# Fitting an antibody to an IS110-like transposase domain

A surface that mixes oily side chains with positive charges, negative charges and polar backbone sets a binder a difficult problem: it must cover the nonpolar parts without leaving buried polar groups short of partners. Here that surface spans helices, strands and loops of a transposase IS110-like N-terminal domain-containing protein from Enterobacteriaceae, and the binder is an antibody Fv.

Target sequence: MSVSNQRCAGIDVSKSTLDIAISNIAQSFTVPNEDGGFIQILKELKRNETQLILMEASGGLESGVAGYLQSEGFNVVVINPRQARDFARAMGYLDKTDQI

Starting design: VH: QVQLQQSDAELVKPGASVKISCKASGYNFVLDQMHWAKQKPEQGLEWIGYILPLNDETKYNEKFKGKATLTADKSSSTAYMQLNSLTSEDSAVYFCKRAPIDHWGQGTTLTVSS VL: DIQMTQSPASLSVSVGETVTITCRASENIKYHLAWYQQKQGKSPQLLVYAASVLADGVPSRFSGSGSGTQYSLKINSLQSEDFGSYYCQHLFTLPLTFGGGTRLEIK

Predicted complex (target, then binder):
């Protein structure tokens, strides 16, 4: 990434863990689904200048991390599983066709 | 190389309005909140509000509702704050600030003089 | 509104000393606290976010700590360039209020 290409992250929410993938970064990472994990996510999102956060609605399991990141000013989009996959593919496709 | 370039200092009369600009570069302007803060000489900072240019969502400190209006022009990557019905209490330096990735504009000094 | 009480309001210290600045929130703000440094005539700059995480490029002599309603910024071995004003701000609920500031002057 130049800074201009690194704009979004996806968060896969589970009961006990959160799995994070940041665009243009090959290695994903996993943190606990609790305050300590939220702070770790925040740190990595800021270091990578992430602007958009995507996650799937997960029966309320997502509300902690979503609320935490929203309070810090992040643009957090919580969508159903189908929309998440289609949106992530579109964002990845656009990055490859628009900017290299 | 994120840059927030604010408009020049303003000297205005009481009762007038002013529009302060904040031109952003080096990041996707649409996706991050743009905050505004007020700082009077020898006093602290006050949070005014923010706008998210993506959808024009605005949030205001209740103290500034009616005083400040926040807008954004996506095509020019520029945020604006309009201040209405100016009094000497509005004399201050005003900052724009990107969030959540922290970058500040250089500040715009507003002097309201009778 | 969550009130932020910052102390001391001013402090006169020598280079090499260690200083601690505190902010008390009127409600639990759950680590949603930032510290800023402002040099005279300039914009504020972020030092610490999430109560304890140093912003990139900030010297390790700065550290933040705290939880709940009580938070602190510590500067070890003060340098001449640390002179200026310091502010806390909570980011928990709107409005995002600042502390009253601490002016740090070099003796």
């Amino acid at each position: 990434m130049s800074v201009s290409n690194q704009r979004c992250a996806g968060i896969d929410v589970s009961k006990s863990t959160l799995d994070i993938a940041i665009s243009n970064i090959a290695q994903s990472f996993t943190v606990p689904n609790e305050d300590g994990g939220f702070i770790q996510i925040l740190k990595e999102l800021k270091r990578n200048e992430t602007q958009l956060i995507l996650m799937e609605a997960s029966g309320g399991l997502e509300s902690g991390v979503a609320g935490y990141l929203q309070s810090e000013g992040f643009n957090v989009v919580v969508i159903n599983p189908r929309q998440a996959r289609d949106f992530a593919r579109a964002m990845g496709y656009l990055d490859k066709t628009d900017q290299i | 190389q994120v840059q927030l370039q604010q408009s020049d200092a303003e000297l205005v009369k009481p009762g007038a309005s002013v529009k302060i600009s904040c031109k952003a570069s080096g990041y996707n302007f649409v996706l991050d909140q743009m905050h505004w803060a007020k700082q009077k000489p020898e006093q602290g900072l006050e949070w005014i509000g923010y706008i998210l240019p993506l959808n024009d969502e605005t949030k205001y400190n209740e103290k500034f509702k009616g005083k400040a209006t926040l807008t954004a022009d996506k095509s020019s990557s520029t945020a604006y704050m309009q201040l209405n019905s100016l009094t000497s209490e509005d004399s201050a330096v005003y900052f724009c600030k990107r969030a959540p990735i922290d970058h500040w504009g250089q500040g715009t000094t507003l002097t309201v003089s009778s | 509104d969550i009130q932020m009480t910052q102390s001391p309001a001013s402090l006169s210290v020598s280079v090499g000393e260690t200083v601690t600045i505190t902010c008390r929130a009127s409600e639990n703000i759950k680590y949603h606290l930032a510290w800023y440094q402002q040099k005279q005539g300039k914009s504020p700059q972020l030092l610490v976010y999430a109560a304890s995480v140093l912003a990139d490029g900030v010297p390790s002599r700065f550290s933040g700590s705290g939880s709940g309603t009580q938070y602190s910024l510590k500067i070890n071995s003060l340098q001449s360039e640390d002179f200026g004003s310091y502010y806390c701000q909570h980011l928990f609920t709107l409005p995002l209020t600042f502390g009253g500031g601490t002016r740090l002057e070099i003796k």

Every structure here is predicted, and every binding verdict is computed from those structures rather than measured. Residues are numbered sequentially along each chain, not by an antibody scheme. Each candidate is made from, and compared with, the working design, meaning the best so far.

## Candidate 1

Is predicted binding tighter, looser or the same with heavy-chain p.Leu52Gln / light-chain p.Tyr49Trp?

Looser. Heavy-chain position 52, in CDR-H2, only grazes target Asn75 either way, and the light-chain framework tryptophan rests against target Leu42, Lys43 and Lys46, as tyrosine does. However, the pose shifts, and heavy-chain Pro100 loses its backbone hydrogen bond to target Lys46. The larger ring may be responsible, but neither mutation is tested alone.

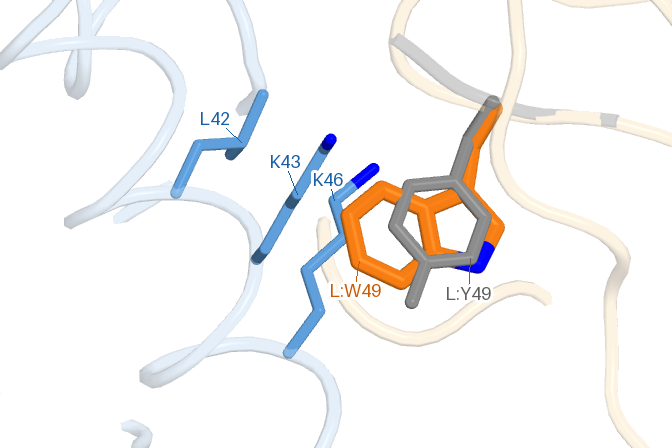
Light-chain p.Tyr49Trp, with the old binder overlaid on the new pose, shows the old side chain in gray, the new in orange, and target Leu42, Lys43 and Lys46 in blue. These views use one predicted model apiece and draw its polar contacts as dashes; the description keeps to bonds found in a majority of the models.

## Candidate 2

True or false: light-chain p.Tyr49Asp boosts predicted affinity?

False; it drops sharply. The complex can no longer be modelled reliably. A short, charged aspartate probably cannot replace a ring lying against target Leu42, Lys43 and Lys46, despite the lysines' opposite charge.

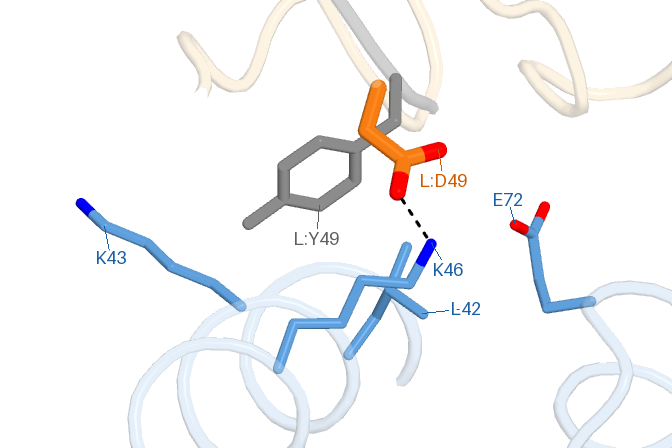
Light-chain p.Tyr49Asp appears with target Leu42, Lys43, Lys46 and Glu72.

## Candidate 3

Is light-chain p.Phe92Leu expected to bind at least as well as the working design?

Yes, it roughly matches it. This CDR-L3 residue hydrogen-bonds to target Ser71 through its backbone, which leucine also supplies. With no clear gain, phenylalanine stays.

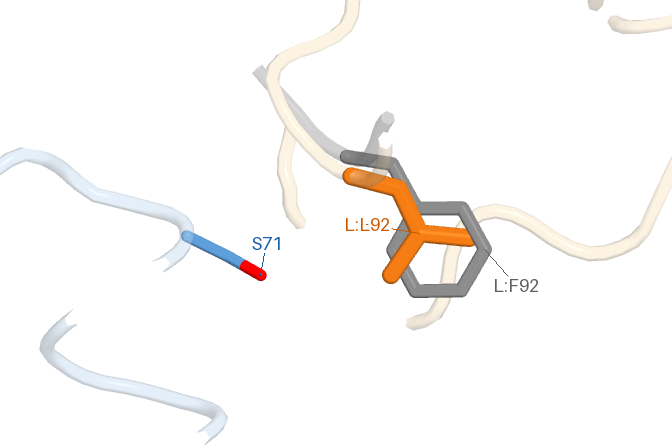
Light-chain p.Phe92Leu appears with target Ser71.

## Candidate 4

What is heavy-chain p.Asn28Val / light-chain p.Leu91Ser predicted to do to binding?

Enhance it. In CDR-H1, heavy-chain Val28 keeps the backbone hydrogen bond to target Gln51 and adds packing against target Arg7 and Thr97. In CDR-L3, light-chain Ser91 hydrogen-bonds to target Glu72, which leucine only brushes.

Elsewhere, the heavy-chain Gly26 backbone bonds to target Arg7, heavy-chain Tyr27 meets target Gln51, and light-chain Ala50 meets target Ile39. Neither mutation can claim the gain alone, and both enter the working design.

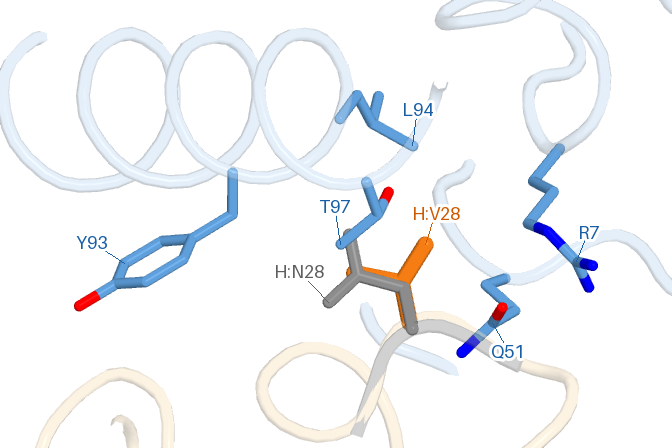
Heavy-chain p.Asn28Val appears with target Arg7, Gln51 and Thr97, the old binder overlaid on the new pose.

## Candidate 5

Does light-chain p.His32Asp raise, lower or preserve modelled binding?

It lowers it greatly. The CDR-L1 histidine lies against target Tyr68 and Glu72 and hydrogen-bonds to the latter. Aspartate instead puts a negative charge beside that glutamate, probably repelling it. Light-chain Ser91 also loses its bond there, and light-chain Tyr31 and Ala50 leave target Ile39.

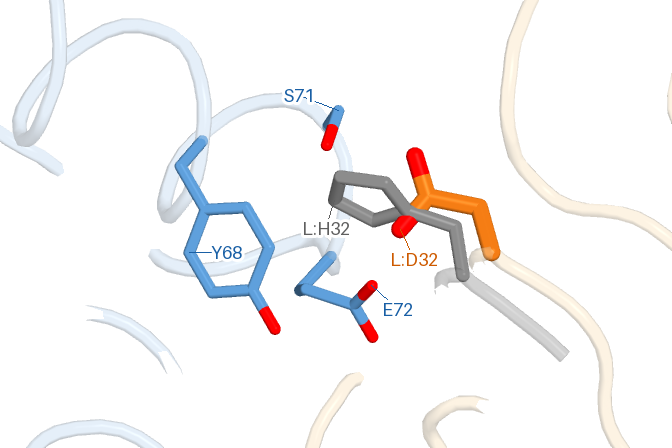
Light-chain p.His32Asp appears with target Tyr68, Ser71 and Glu72.

## Candidate 6

What is the computed verdict on heavy-chain p.Val30Phe / light-chain p.His32Ile: tighter, looser or the same?

Looser. Heavy-chain Phe30, in CDR-H1, loses valine's contact with target Tyr93. Light-chain Ile32 still touches target Tyr68 but cannot hydrogen-bond to target Glu72. Light-chain Ser91 switches to the target Ser71 backbone, while heavy-chain Gly26 and light-chain Phe92 lose their backbone bonds. Either mutation could contribute to the decline.

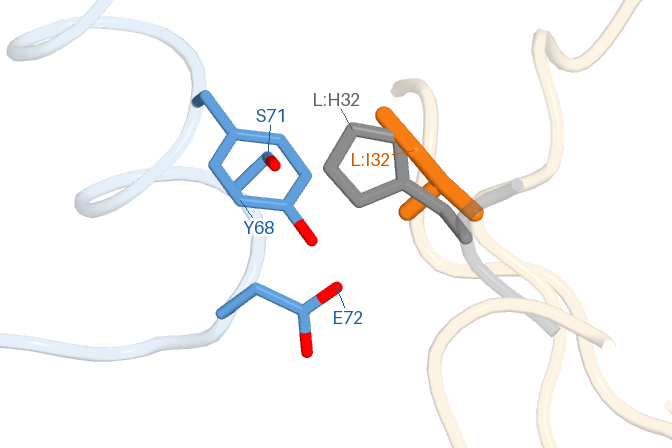
Light-chain p.His32Ile appears with target Tyr68, Ser71 and Glu72.

## Candidate 7

True or false: light-chain p.Val53Ile increases expected affinity?

False; it stays about level. Both branched side chains reach from CDR-L2 to target Lys43, although light-chain Ala50 now loses touch with target Ile39. The extra carbon brings no evident benefit, so valine remains.

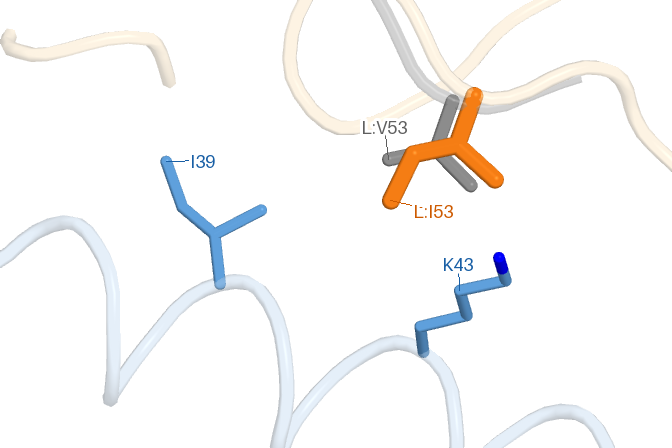
Light-chain p.Val53Ile appears with target Ile39 and Lys43.

## Candidate 8

Does heavy-chain p.Asp32Arg at least equal the working design in predicted binding?

No, it falls far short. The CDR-H1 aspartate both touches and hydrogen-bonds to target Gln51. Arginine keeps the touch but bonds to the target Glu49 backbone instead. Heavy-chain Gly26, Tyr27 and Val28 lose contacts with target Arg7 or Gln51, suggesting that the long side chain unsettles the loop. New packing between heavy-chain Ile101 and target Lys46 does not compensate.

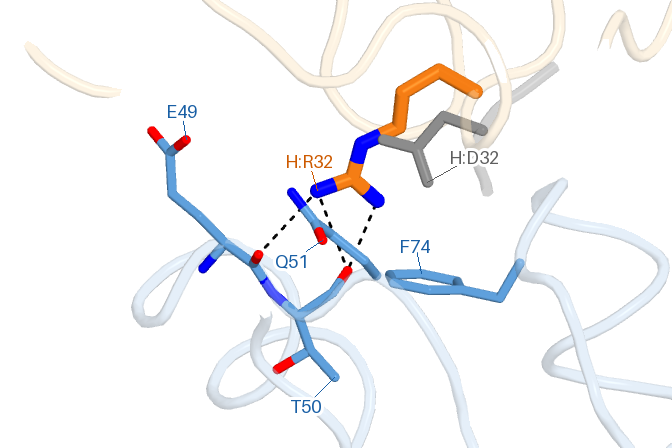
Heavy-chain p.Asp32Arg appears with target Glu49, Thr50, Gln51 and Phe74.

## Candidate 9

What is light-chain p.Ser91Thr expected to do to binding?

Very little. Threonine also carries a hydroxyl and keeps the hydrogen bond to target Glu72. The bond from heavy-chain Gly26 to target Arg7 disappears at no apparent cost. Serine stays.

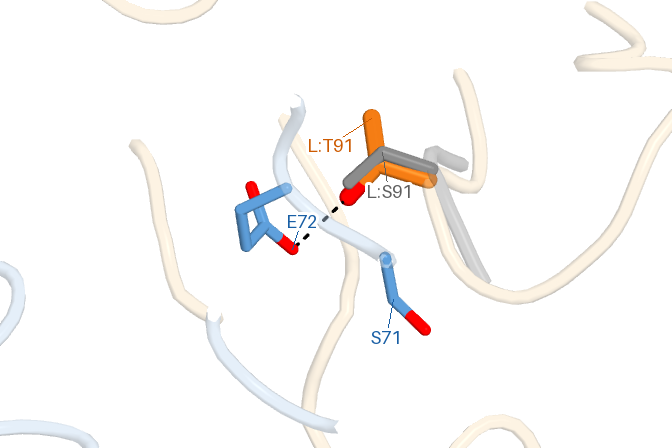
Light-chain p.Ser91Thr appears with target Ser71 and Glu72.

## Candidate 10

Does heavy-chain p.Arg98Thr / light-chain p.Phe92Tyr raise, lower or preserve computed binding?

It lowers it. Threonine removes a CDR-H3 positive charge from beside target Arg7 and makes no lasting contact, while light-chain Tyr92 keeps the backbone bond to target Ser71. Separating like charges would ordinarily help, so the contacts do not explain this result.

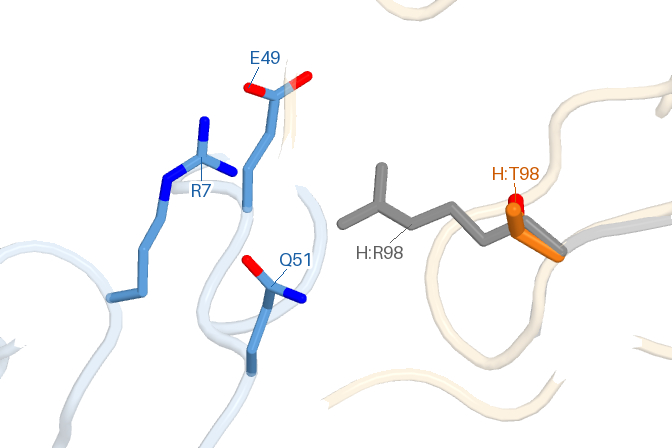
Heavy-chain p.Arg98Thr appears with target Arg7, Glu49 and Gln51.

## Candidate 11

Is modelled binding tighter, looser or the same with heavy-chain p.Gln33Ala / p.Thr58Ile?

Looser. Alanine in CDR-H1 gives up glutamine's packing against target Gly73, and light-chain Phe92 loses its bond to target Ser71. Heavy-chain position 58, in CDR-H2, makes no consistent target contact either way. The shortened side chain is the likelier cause, though it is not isolated.

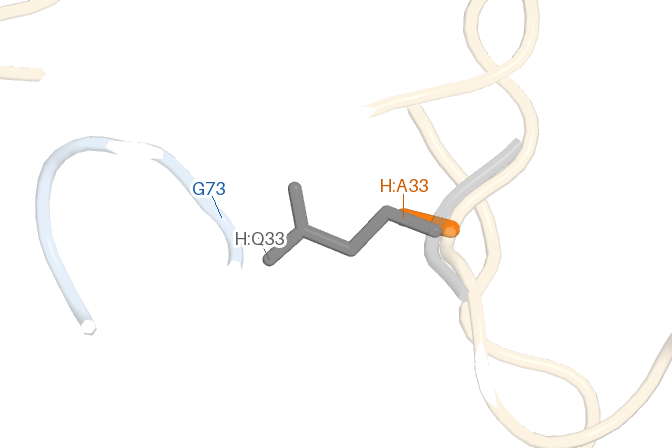
Heavy-chain p.Gln33Ala appears with target Gly73.

## Candidate 12

True or false: light-chain p.Ser91Lys improves predicted affinity?

False; it is about unchanged, and serine is retained. Lysine gives up the hydrogen bond to target Glu72 and brings its charge near target Lys46. The contacts do not explain this tolerance, which suggests that the serine bond is dispensable.

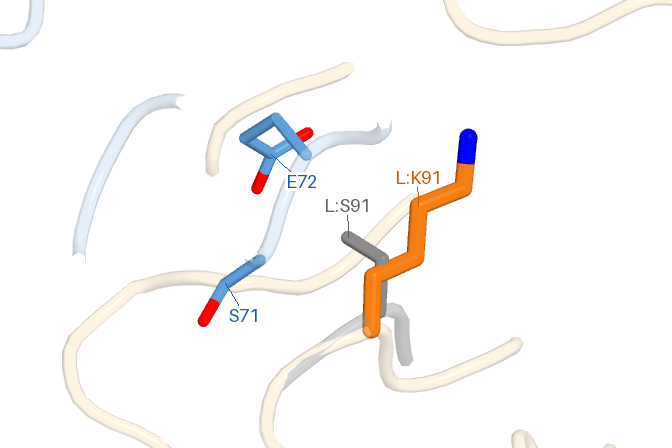
Light-chain p.Ser91Lys appears with target Ser71 and Glu72.

## Candidate 13

With the working design's predicted binding as the bar, does heavy-chain p.Gln33Tyr reach it?

Yes, and surpasses it. Where glutamine touches target Gly73, tyrosine lies against target Phe74 and Asn75. Heavy-chain Leu31 gains packing with target Leu52 and a backbone bond to target Asn75, which heavy-chain Leu52 now also presses against.

The broad ring seems to seat the heavy chain better along this strand, outweighing contacts lost at target Arg7, Ile39 and Lys43. The mutation is carried forward.

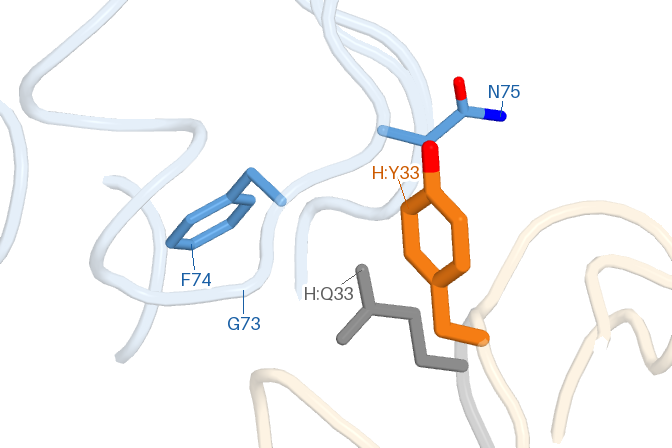
Heavy-chain p.Gln33Tyr appears with target Gly73, Phe74 and Asn75.

## Candidate 14

What is heavy-chain p.Pro100Ser predicted to do to binding?

Diminish it. Serine keeps proline's backbone bond to target Lys46 and its packing against target Gly73 and Phe74, and heavy-chain Gly26 and Ala99 even gain contacts. The contacts leave the decline unexplained; proline's rigid ring may hold CDR-H3 in a useful shape.

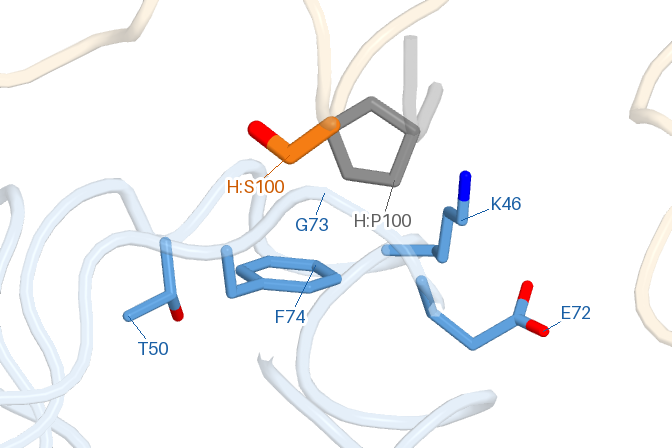
Heavy-chain p.Pro100Ser appears with target Lys46, Gly73 and Phe74.

## Candidate 15

Does heavy-chain p.Pro100Val raise, lower or preserve expected binding?

It lowers it. Valine retains the contacts with target Lys46 and Phe74 but cedes target Gly73 to heavy-chain Ala99, while heavy-chain Tyr33 leaves target Phe74. Polar and nonpolar replacements both fall short, again pointing to proline's shape.

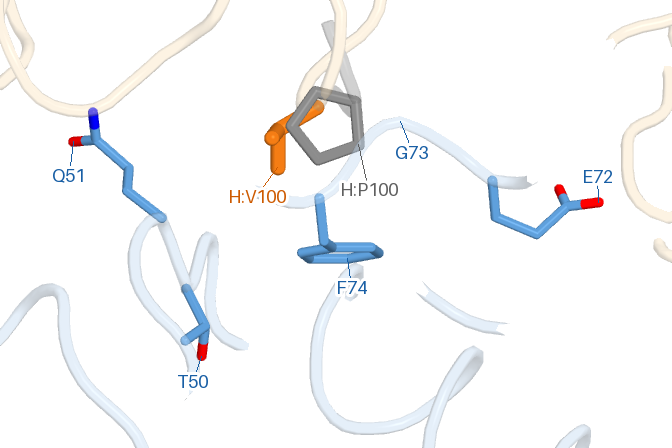
Heavy-chain p.Pro100Val appears with target Glu72, Gly73 and Phe74.

## Candidate 16

Does heavy-chain p.Tyr33Ala / light-chain p.His32Gly make predicted binding tighter, looser or the same?

Far looser, and no reliable pose emerges. The mutations remove the rings facing target Phe74 and Asn75 on one side and target Tyr68, Ser71 and Glu72 on the other. That probably strips away key support, though their shares cannot be separated.

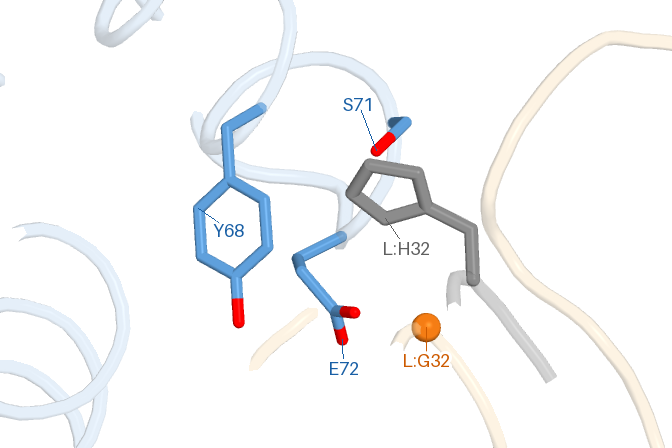
Light-chain p.His32Gly appears with target Tyr68, Ser71 and Glu72.

## Candidate 17

True or false: heavy-chain p.Arg98Tyr boosts computed affinity?

False; it falls steeply. Tyrosine removes the charge near target Arg7 and only skims target Gln51. Light-chain Val53 loses contact with target Ile39, while heavy-chain Gly26 and light-chain Ser91 gain hydrogen bonds. These changes hardly account for so large a drop, so arginine may have a structural role in CDR-H3.

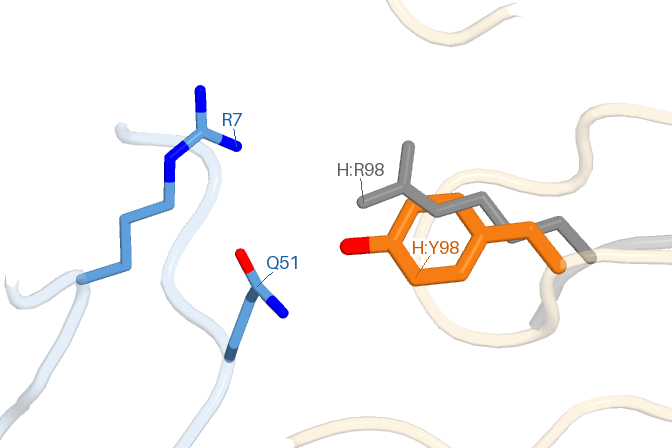
Heavy-chain p.Arg98Tyr appears with target Arg7 and Gln51.

## Candidate 18

Is heavy-chain p.Ile101Gln predicted to bind at least as well as the working design?

Yes, and better. The CDR-H3 isoleucine rests against charged target Glu49, whereas glutamine hydrogen-bonds to the target Lys46 backbone. An amide appears to suit this polar spot better than a hydrocarbon does, and the mutation is kept.

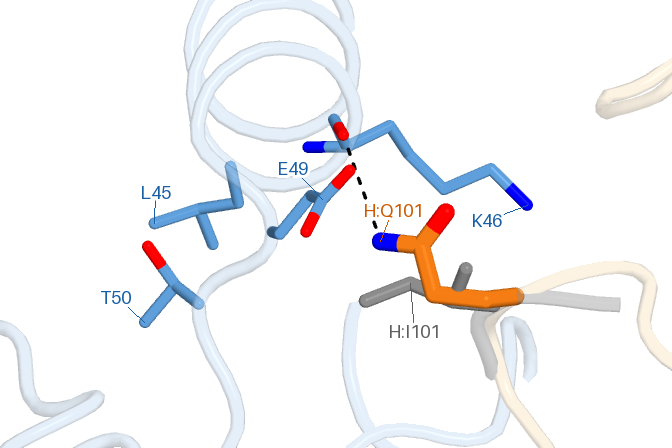
Heavy-chain p.Ile101Gln appears with target Leu45, Lys46, Glu49 and Thr50.

## What this target wants from a binder

Candidate 18 is the best overall, combining heavy-chain p.Asn28Val / p.Gln33Tyr / p.Ile101Gln with light-chain p.Leu91Ser. Its interface is confidently modelled, and its predicted binding is far better than the starting design's.

Final design: VH: QVQLQQSDAELVKPGASVKISCKASGYVFVLDYMHWAKQKPEQGLEWIGYILPLNDETKYNEKFKGKATLTADKSSSTAYMQLNSLTSEDSAVYFCKRAPQDHWGQGTTLTVSS VL: DIQMTQSPASLSVSVGETVTITCRASENIKYHLAWYQQKQGKSPQLLVYAASVLADGVPSRFSGSGSGTQYSLKINSLQSEDFGSYYCQHSFTLPLTFGGGTRLEIK

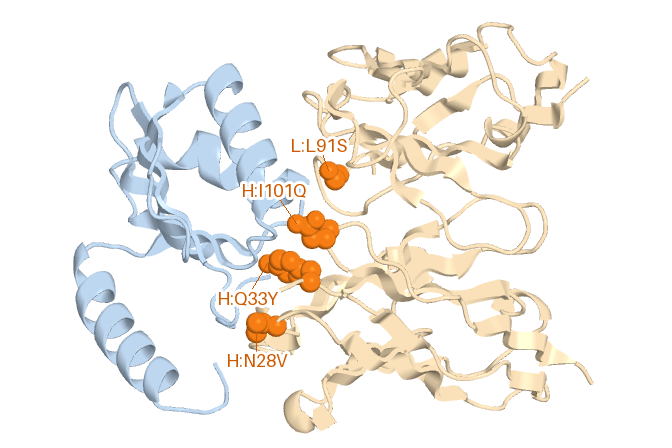
The final complex shows the target in pale blue and the binder in pale orange, with side chains that differ from the start as orange spheres.

On the heavy chain, the predictions favor aromatic Tyr33 against target Phe74 and Asn75, the Gln101 amide at the target Lys46 backbone, short polar Asp32 at target Gln51, and rigid Pro100 over target Gly73 and Phe74. They also favor keeping heavy-chain Arg98, despite the nearby like charge.

On the light chain, they favor His32, a hydrogen-bonding ring, at target Tyr68 and Glu72, and aromatic Tyr49 against target Leu42 and Lys46. Heavy-chain Val28 and light-chain Ser91 help as a pair, while light-chain positions 53, 91 and 92 tolerate some variation.

The predictions argue against aspartate at light-chain 32 or 49, arginine at heavy-chain 32, replacing heavy-chain Pro100, and removing the heavy-chain 33 and light-chain 32 rings together.